Designing a minibinder against a Deinococcus tautomerase

The target was a tautomerase from Deinococcus, with the sequence: MANIKIYGHKAFLDSSKEVLSEAIHKAVVVALQYPLDKKFHRFLPLEEGYFIHPEDRSEKYLDIEIHMFEGRTESTKRALIEQLFTQLEQVGVTRQNVEVILIETPKVNWGIRGKNGADLALNYKVEV

The starting binder was: SNYSPEELALMDRTLVAIITAIAARLFKLIFGEDTEESRREKARLNRAFDQAFARLKRVRAQQ

Predicted starting complex, target first:
């Protein structure tokens, strides 16, 4: 499971959300061996004056939260973060403008399609 | 440019399989030795991913 919140300046998100969503999804598909068709993205636009960050960040600054099942290795999580930097850079967001946090939660703490996450049959691996 | 629903479904499944295989190869290269050869292969596979995904989007636009 990869449930992603993308916070950014409204003007940037309004113009770029499809391109950003594709770049982020590619990073997840590659790094987590994640199913291509299971995209869960929510863009959270912040109005002028409501997204405060240091001046060395630009109007393209992104704060990305990825909620995921526990069970991935440290090396896989490092690869996911590096892939996010790489793929977003290719669409014009510098590494300096990307902030990512991975939020791991045990499967039992998830409710998905009317089932507990611990009881969910998955078509992809989560222990790599 | 006028494919049947059955042709579009086959194209869709084929492209998903291709993209999945490319992603698996890219995953393996992430954990491998960083050489000029591996960097060239990563670049090739990244382009192949993007091309296949663009084709999948065009197929899905016709469904």
């Amino acid at each position: 499971m990869a449930n992603i919140k993308i916070y950014g300046h409204k003007a940037f998100l309004d113009s770029s959300k499809e391109v950003l969503s594709e770049a982020i999804h590619k990073a997840v598909v590659v790094a987590l061996q994640y199913p291509l068709d299971k995209k869960f993205h929510r863009f959270l636009p912040l109005e002028e004056g409501y997204f405060i960050h240091p001046e060395d960040r630009s109007e393209k600054y992104l704060d990305i939260e990825i909620h995921m099942f526990e069970g991935r290795t440290e090396s896989t999580k490092r690869a996911l973060i590096e892939q996010l930097f790489t793929q977003l850079e290719q669409v014009g967001v510098t590494r300096q403008n990307v902030e990512v946090i991975l939020i791991e939660t045990p499967k039992v703490n998830w409710g998905i399609r009317g089932k507990n996450g611990a009881d969910l049959a998955l078509n992809y691996k989560v222990e790599v | 440019s006028n494919y049947s629903p059955e042709e579009l479904a086959l194209m869709d499944r084929t492209l998903v399989a291709i993209i999945t295989a490319i992603a698996a190869r890219l995953f393996k290269l992430i954990f491998g030795e960083d050489t000029e050869e591996s960097r060239r292969e990563k670049a090739r596979l990244n382009r192949a991913f993007d091309q296949a995904f663009a084709r999948l989007k065009r197929v899905r636009a016709q469904q």

All structures and effects described here came from computer prediction, and none was confirmed by experiment.

Round 1 made the substitution F27P in the binder's first helix, where phenylalanine lay against target A31 and Q33. Taken on its own, F27P appeared to strongly disfavor predicted binding. The complex could not be modelled reliably, probably because proline lacks the backbone NH that a helix needs. The starting design remained the template, the best design so far and the basis for the next round.

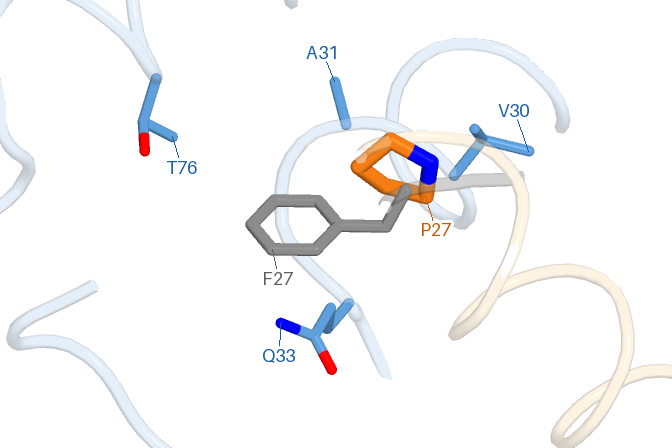
F27P, laid onto the earlier design's pose, is shown near target V30, A31, Q33 and T76, with the old side chain gray, the new one orange and target residues blue. Here and below, any dashes link polar atoms that lie close in one sampled model; the text goes by what most predictions agree on, which may be fewer bonds.

Round 2 tried I30Y at a first-helix isoleucine that touched target Q83. This change within the binding region was predicted to disfavor binding. Tyrosine still reached Q83, so the contacts did not explain the loss, though its long, flat ring may have fitted less well than a compact branched chain.

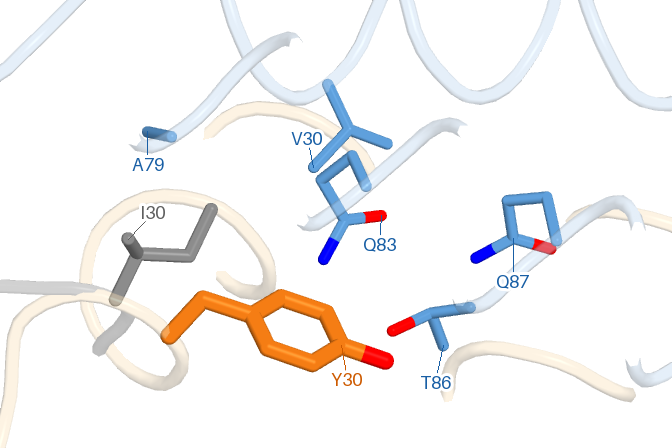
I30Y is shown with target V30, A79, Q83, T86 and Q87.

Round 3 tested A23F, replacing a first-helix alanine that sat against V29 and V30 on a target helix. When it was introduced, the modelled complex was far weaker. No dependable binding arrangement emerged, suggesting that the helices lay too close together here to admit a ring.

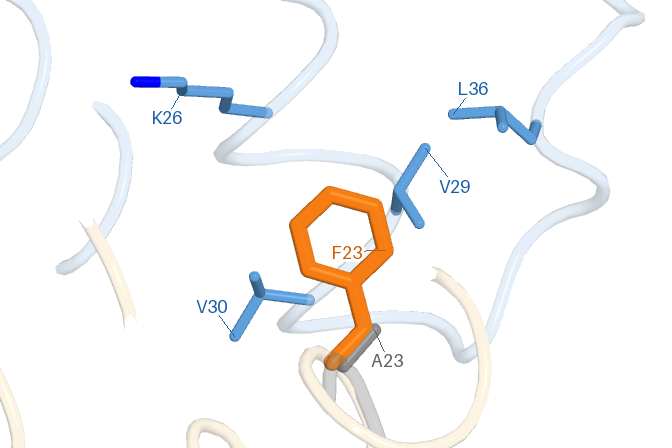
A23F is shown with target K26, V29, V30 and L36.

Round 4 made F27W at the phenylalanine beside target A31 and Q33. By itself, it appeared neutral for predicted binding. Tryptophan hydrogen-bonded to the backbone of target A31 and reached A79, but left Q33. Nearby contacts shifted, and binder R60 lost its salt bridge to target D37, so gains and losses may have cancelled. The template was unchanged.

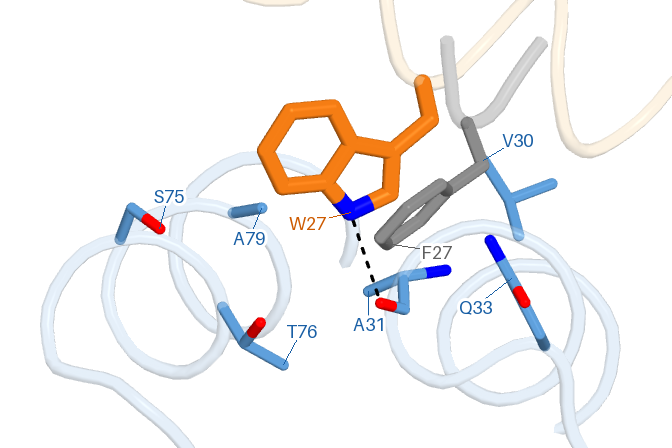
F27W is shown with target V30, A31, Q33, S75, T76 and A79.

Round 5 introduced F31M in the first helix, where the ring rested on target S75 and A79. The substitution was predicted to favor binding, and the variant became the template. Methionine retained only the S75 contact, so added contact was not the explanation. A slender, flexible chain may have settled against this target helix more easily than a rigid ring.

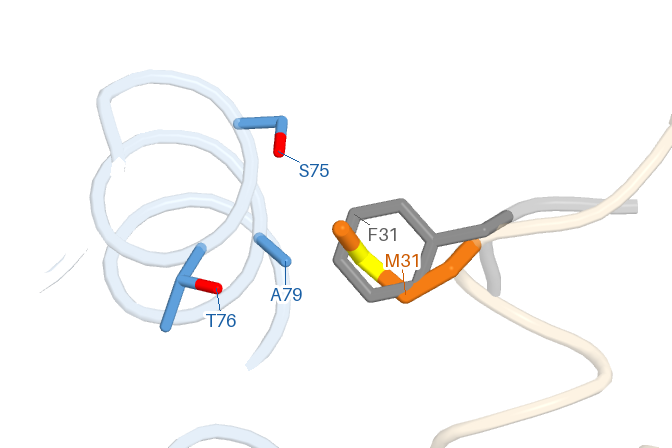
F31M is shown with target S75, T76 and A79.

Round 6 tried K57Y in the second helix, whose lysine formed a salt bridge with target E22. With tyrosine in place, the predicted complex was weaker. The new residue made no lasting contact with the target, and losing the positive charge beside an acidic surface was the likely cost.

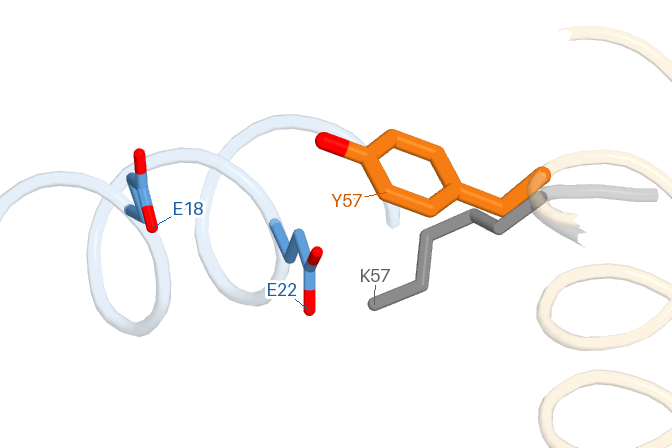
K57Y is shown with target E18 and E22.

Round 7 tested V16I at a first-helix valine that only grazed L36 and D37 in a target loop. Alone, it appeared to leave predicted binding unchanged and was not kept. Isoleucine grazed the same residues, so its extra carbon apparently found little to bury.

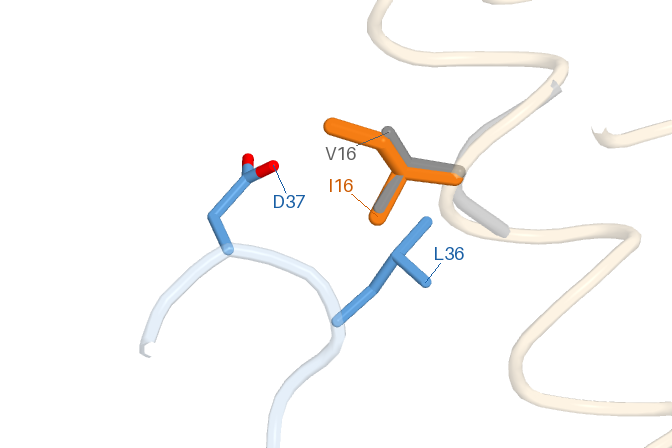
V16I is shown with target L36 and D37.

Round 8 made A23L, where the alanine touched target V29 and V30 and its backbone hydrogen-bonded to Q33. This substitution strongly disfavored binding in the prediction. Leucine still met both valines, but the hydrogen bond disappeared and binder F53 shifted from target E22 to H25. As with phenylalanine, extra bulk probably prevented the helix from seating closely.

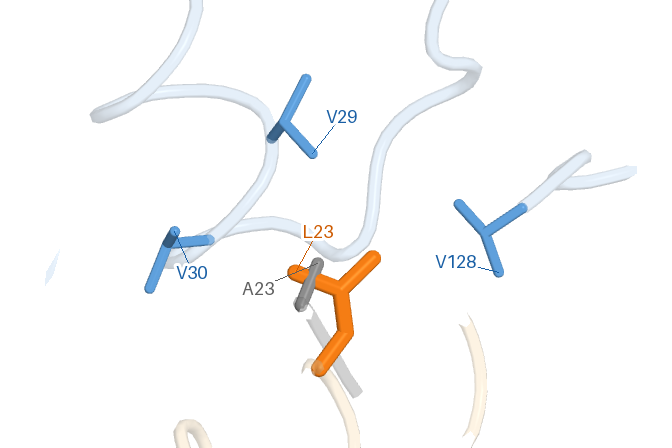
A23L is shown with target V29, V30 and V128.

Round 9 introduced F49W in the second helix, at a ring touching target K26, V29 and V30. The modelled complex was tighter, and this variant became the template. Tryptophan kept steady contact only with K26, so the contacts did not account for the gain. One possibility is that the broad indole better covered the lysine, whose hydrocarbon stem and charged tip both pair well with aromatic rings.

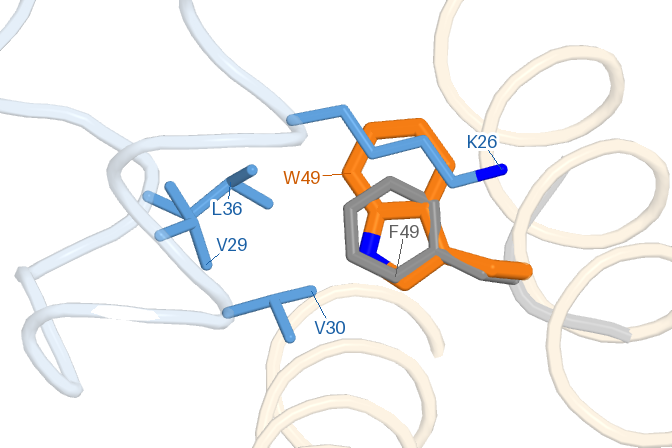
F49W is shown with target K26, V29, V30 and L36.

Round 10 tried I19A, shortening a first-helix side chain that leaned on target L36. Taken alone, it appeared to disfavor predicted binding. Alanine hardly reached the leucine. Binder W49 picked up a contact with L36, but this apparently could not replace the hydrophobic cover that isoleucine had supplied.

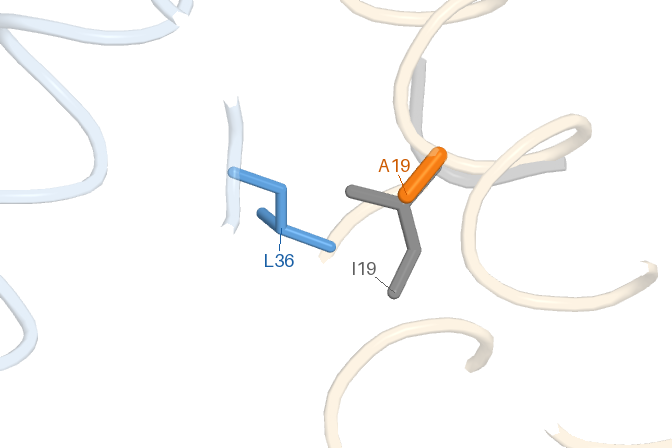
I19A is shown with target L36.

Round 11 combined F27L+F53W. The first phenylalanine touched target A31 and Q33, and the second, in helix two, touched target E22. Together they had a neutral influence on predicted binding and were not kept. Leucine preserved the old contacts, while tryptophan met target L36 instead of E22, perhaps an even trade, though the pair could not reveal separate effects.

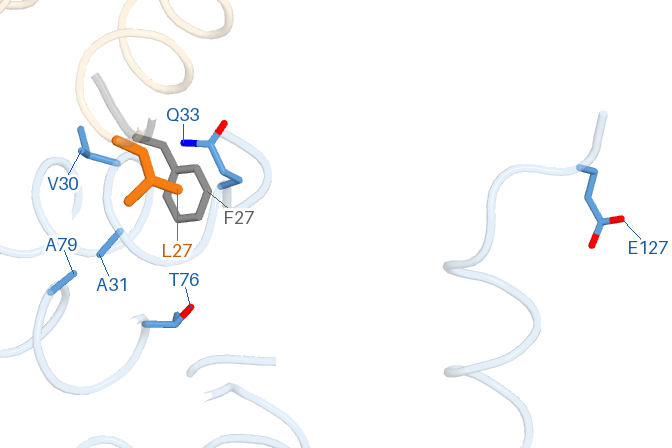
F27L is shown with target V30, A31, Q33, T76, A79 and E127.

Round 12 tested I18R at a first-helix position that did not engage the target. With arginine present, the modelled complex was no different, and the template stayed. Arginine also found no partner, which probably explained why so large a chemical change mattered so little.

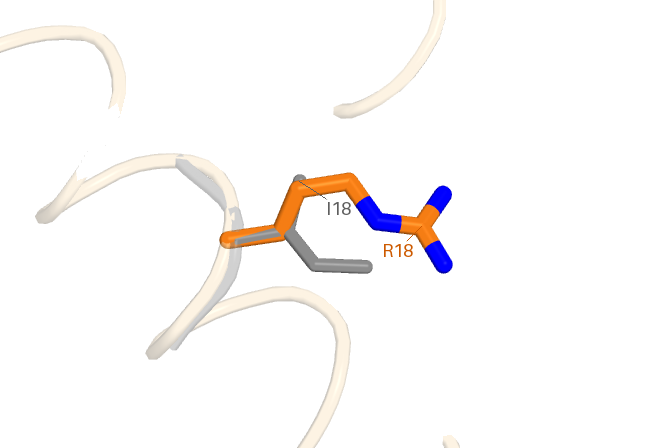
I18R is shown, with no target residue close enough to draw.

Round 13 made A21G, also in the first helix and clear of the target. On its own, it appeared neutral for predicted binding and was set aside. Glycine made no contact, although binder W49 now reached target V29 and L36. Glycine usually destabilizes helices, but no net cost showed here.

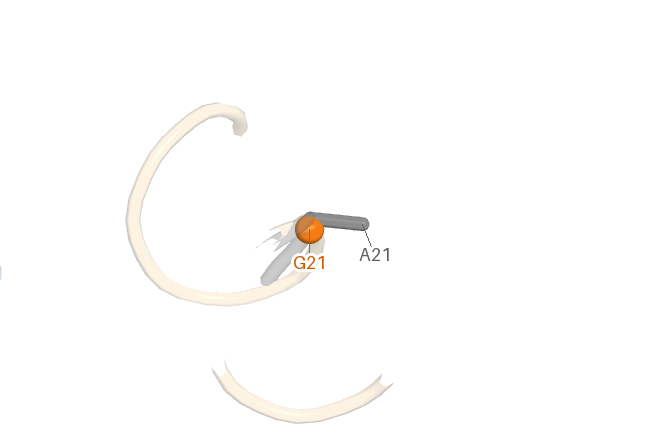
A21G is shown, with no target residue near enough to draw.

Round 14 tried F27L alone, again replacing the ring beside target A31 and Q33. Its predicted influence on binding was neutral, and it was not adopted. Leucine held both contacts, and binder M31 gained one with target T76. An aromatic ring thus seemed dispensable here, and by comparison with round 11, F53W had probably contributed little.

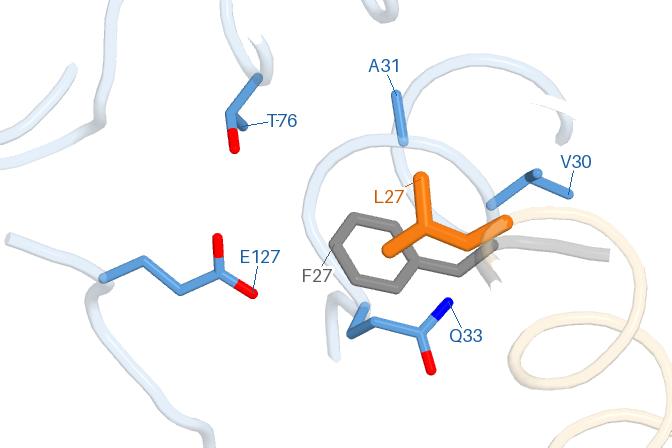
F27L is shown with target V30, A31, Q33, T76 and E127.

Round 15 introduced M31W at the methionine touching target S75. The computed complex was weaker. Tryptophan touched both S75 and T76, and binder K57 gained a salt bridge to target E18, but binder A23 lost target V29. The bulky ring may have nudged the first helix out of its close fit.

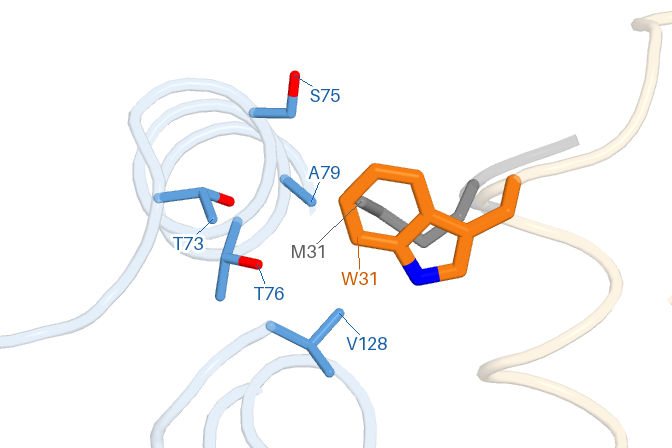
M31W is shown with target T73, S75, T76, A79 and V128.

Round 16 paired F27L+M31F, at residues touching target A31 and Q33, and target S75, respectively. The pair appeared neutral for predicted binding and was not retained. Leucine kept its predecessor's contacts, and the restored phenylalanine touched S75 and A79. Given round 5, a loss might have been expected, so methionine's advantage may have depended on the surrounding binder residues.

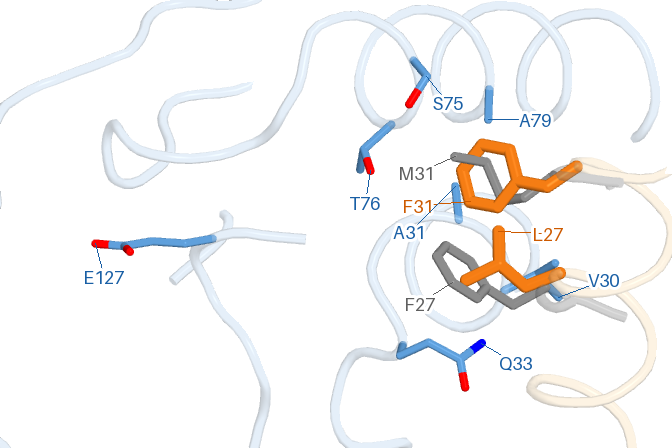
F27L+M31F is shown with target V30, A31, Q33, S75, T76, A79 and E127.

Round 17 tested A23W at the alanine that met target V29 and V30 and bonded to Q33 through its backbone. It was predicted to disfavor binding strongly. The binder could not be placed with confidence. Leucine, phenylalanine and tryptophan had now all fared badly here, pointing to a tight limit on size.

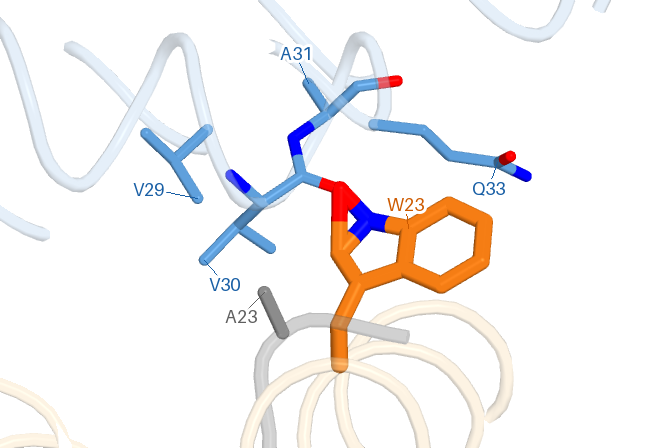
A23W is shown with target V29, V30, A31 and Q33.

Round 18 made W49E, replacing the indole that lay against target K26. With glutamate there, the modelled complex was far weaker. Despite its opposite charge, it only brushed K26 and V30 of the target. Binder N46 lost its hydrogen bonds to K26, and binder F53 moved from target E22 to K26. The site apparently needed a broad nonpolar surface more than a countercharge.

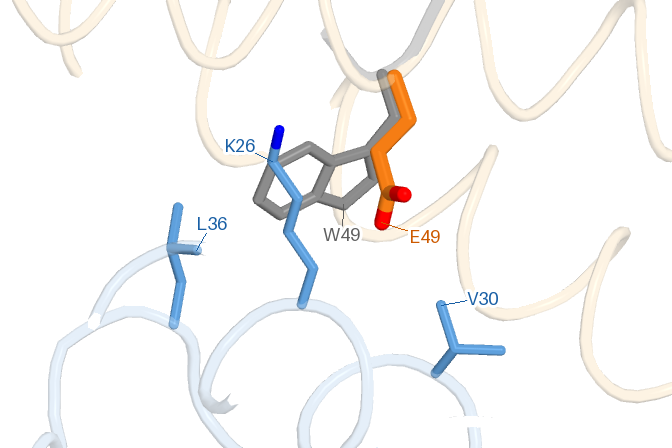
W49E is shown with target K26, V30 and L36.

Round 19 combined A21G+F27N, changing the alanine that lay clear of the target and the phenylalanine beside target A31 and Q33. Together they appeared to favor predicted binding, and the variant became the template. Glycine again touched nothing, whereas asparagine hydrogen-bonded to target Q33 and to the backbone of target V30 and A31. Its small amide probably satisfied polar groups at the end of the target helix that phenylalanine could only cover. Since A21G alone had been neutral, F27N was the likelier source of the gain, although it was never tested alone.

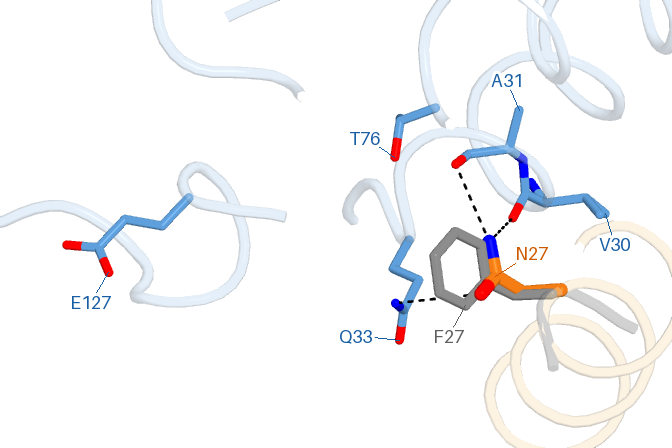
F27N is shown with target V30, A31, Q33, T76 and E127.

The best design overall carried A21G+F27N+F31M+F49W. It was predicted to bind far better than the starting design, with a confidently modelled interface.

Its sequence was: SNYSPEELALMDRTLVAIITGIAARLNKLIMGEDTEESRREKARLNRAWDQAFARLKRVRAQQ

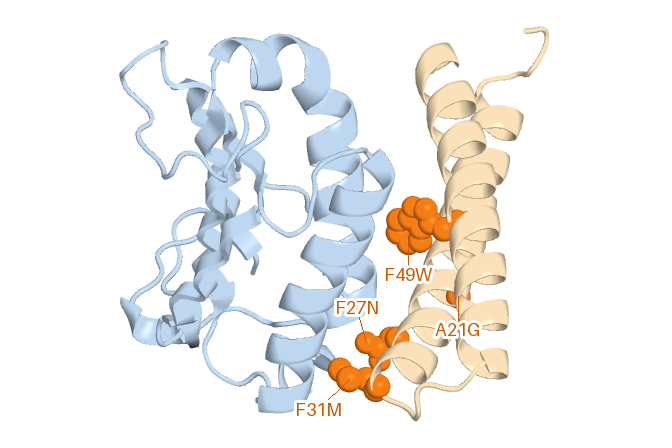
The whole final complex is shown with the target pale blue, the binder pale orange and the side chains that differ from the start as orange spheres.

For this target, the predictions favored a close hydrophobic fit around its V29, V30 and L36, bordered by polar contacts. On the binder's first helix, that meant a small alanine at 23 and a substantial nonpolar chain at 19, with V16 and L26 alongside. Asparagine at 27 appeared to suit the target's backbone and Q33. Isoleucine was preferred to tyrosine at 30, facing target Q83, and methionine suited 31, facing target S75 and T76, though its edge over phenylalanine was not consistent.

On the second helix, the predictions favored tryptophan at 49 against target K26, and lysine at 57 against target E18 and E22, with F53 also resting on E22. Binder N46 and D50 bonded to target K26, and binder R60 to target D37, but these were never varied. The changes to avoid, according to the predictions, were bulk at 23, proline at 27, tyrosine at 30 or 57, tryptophan at 31, alanine at 19 and glutamate at 49.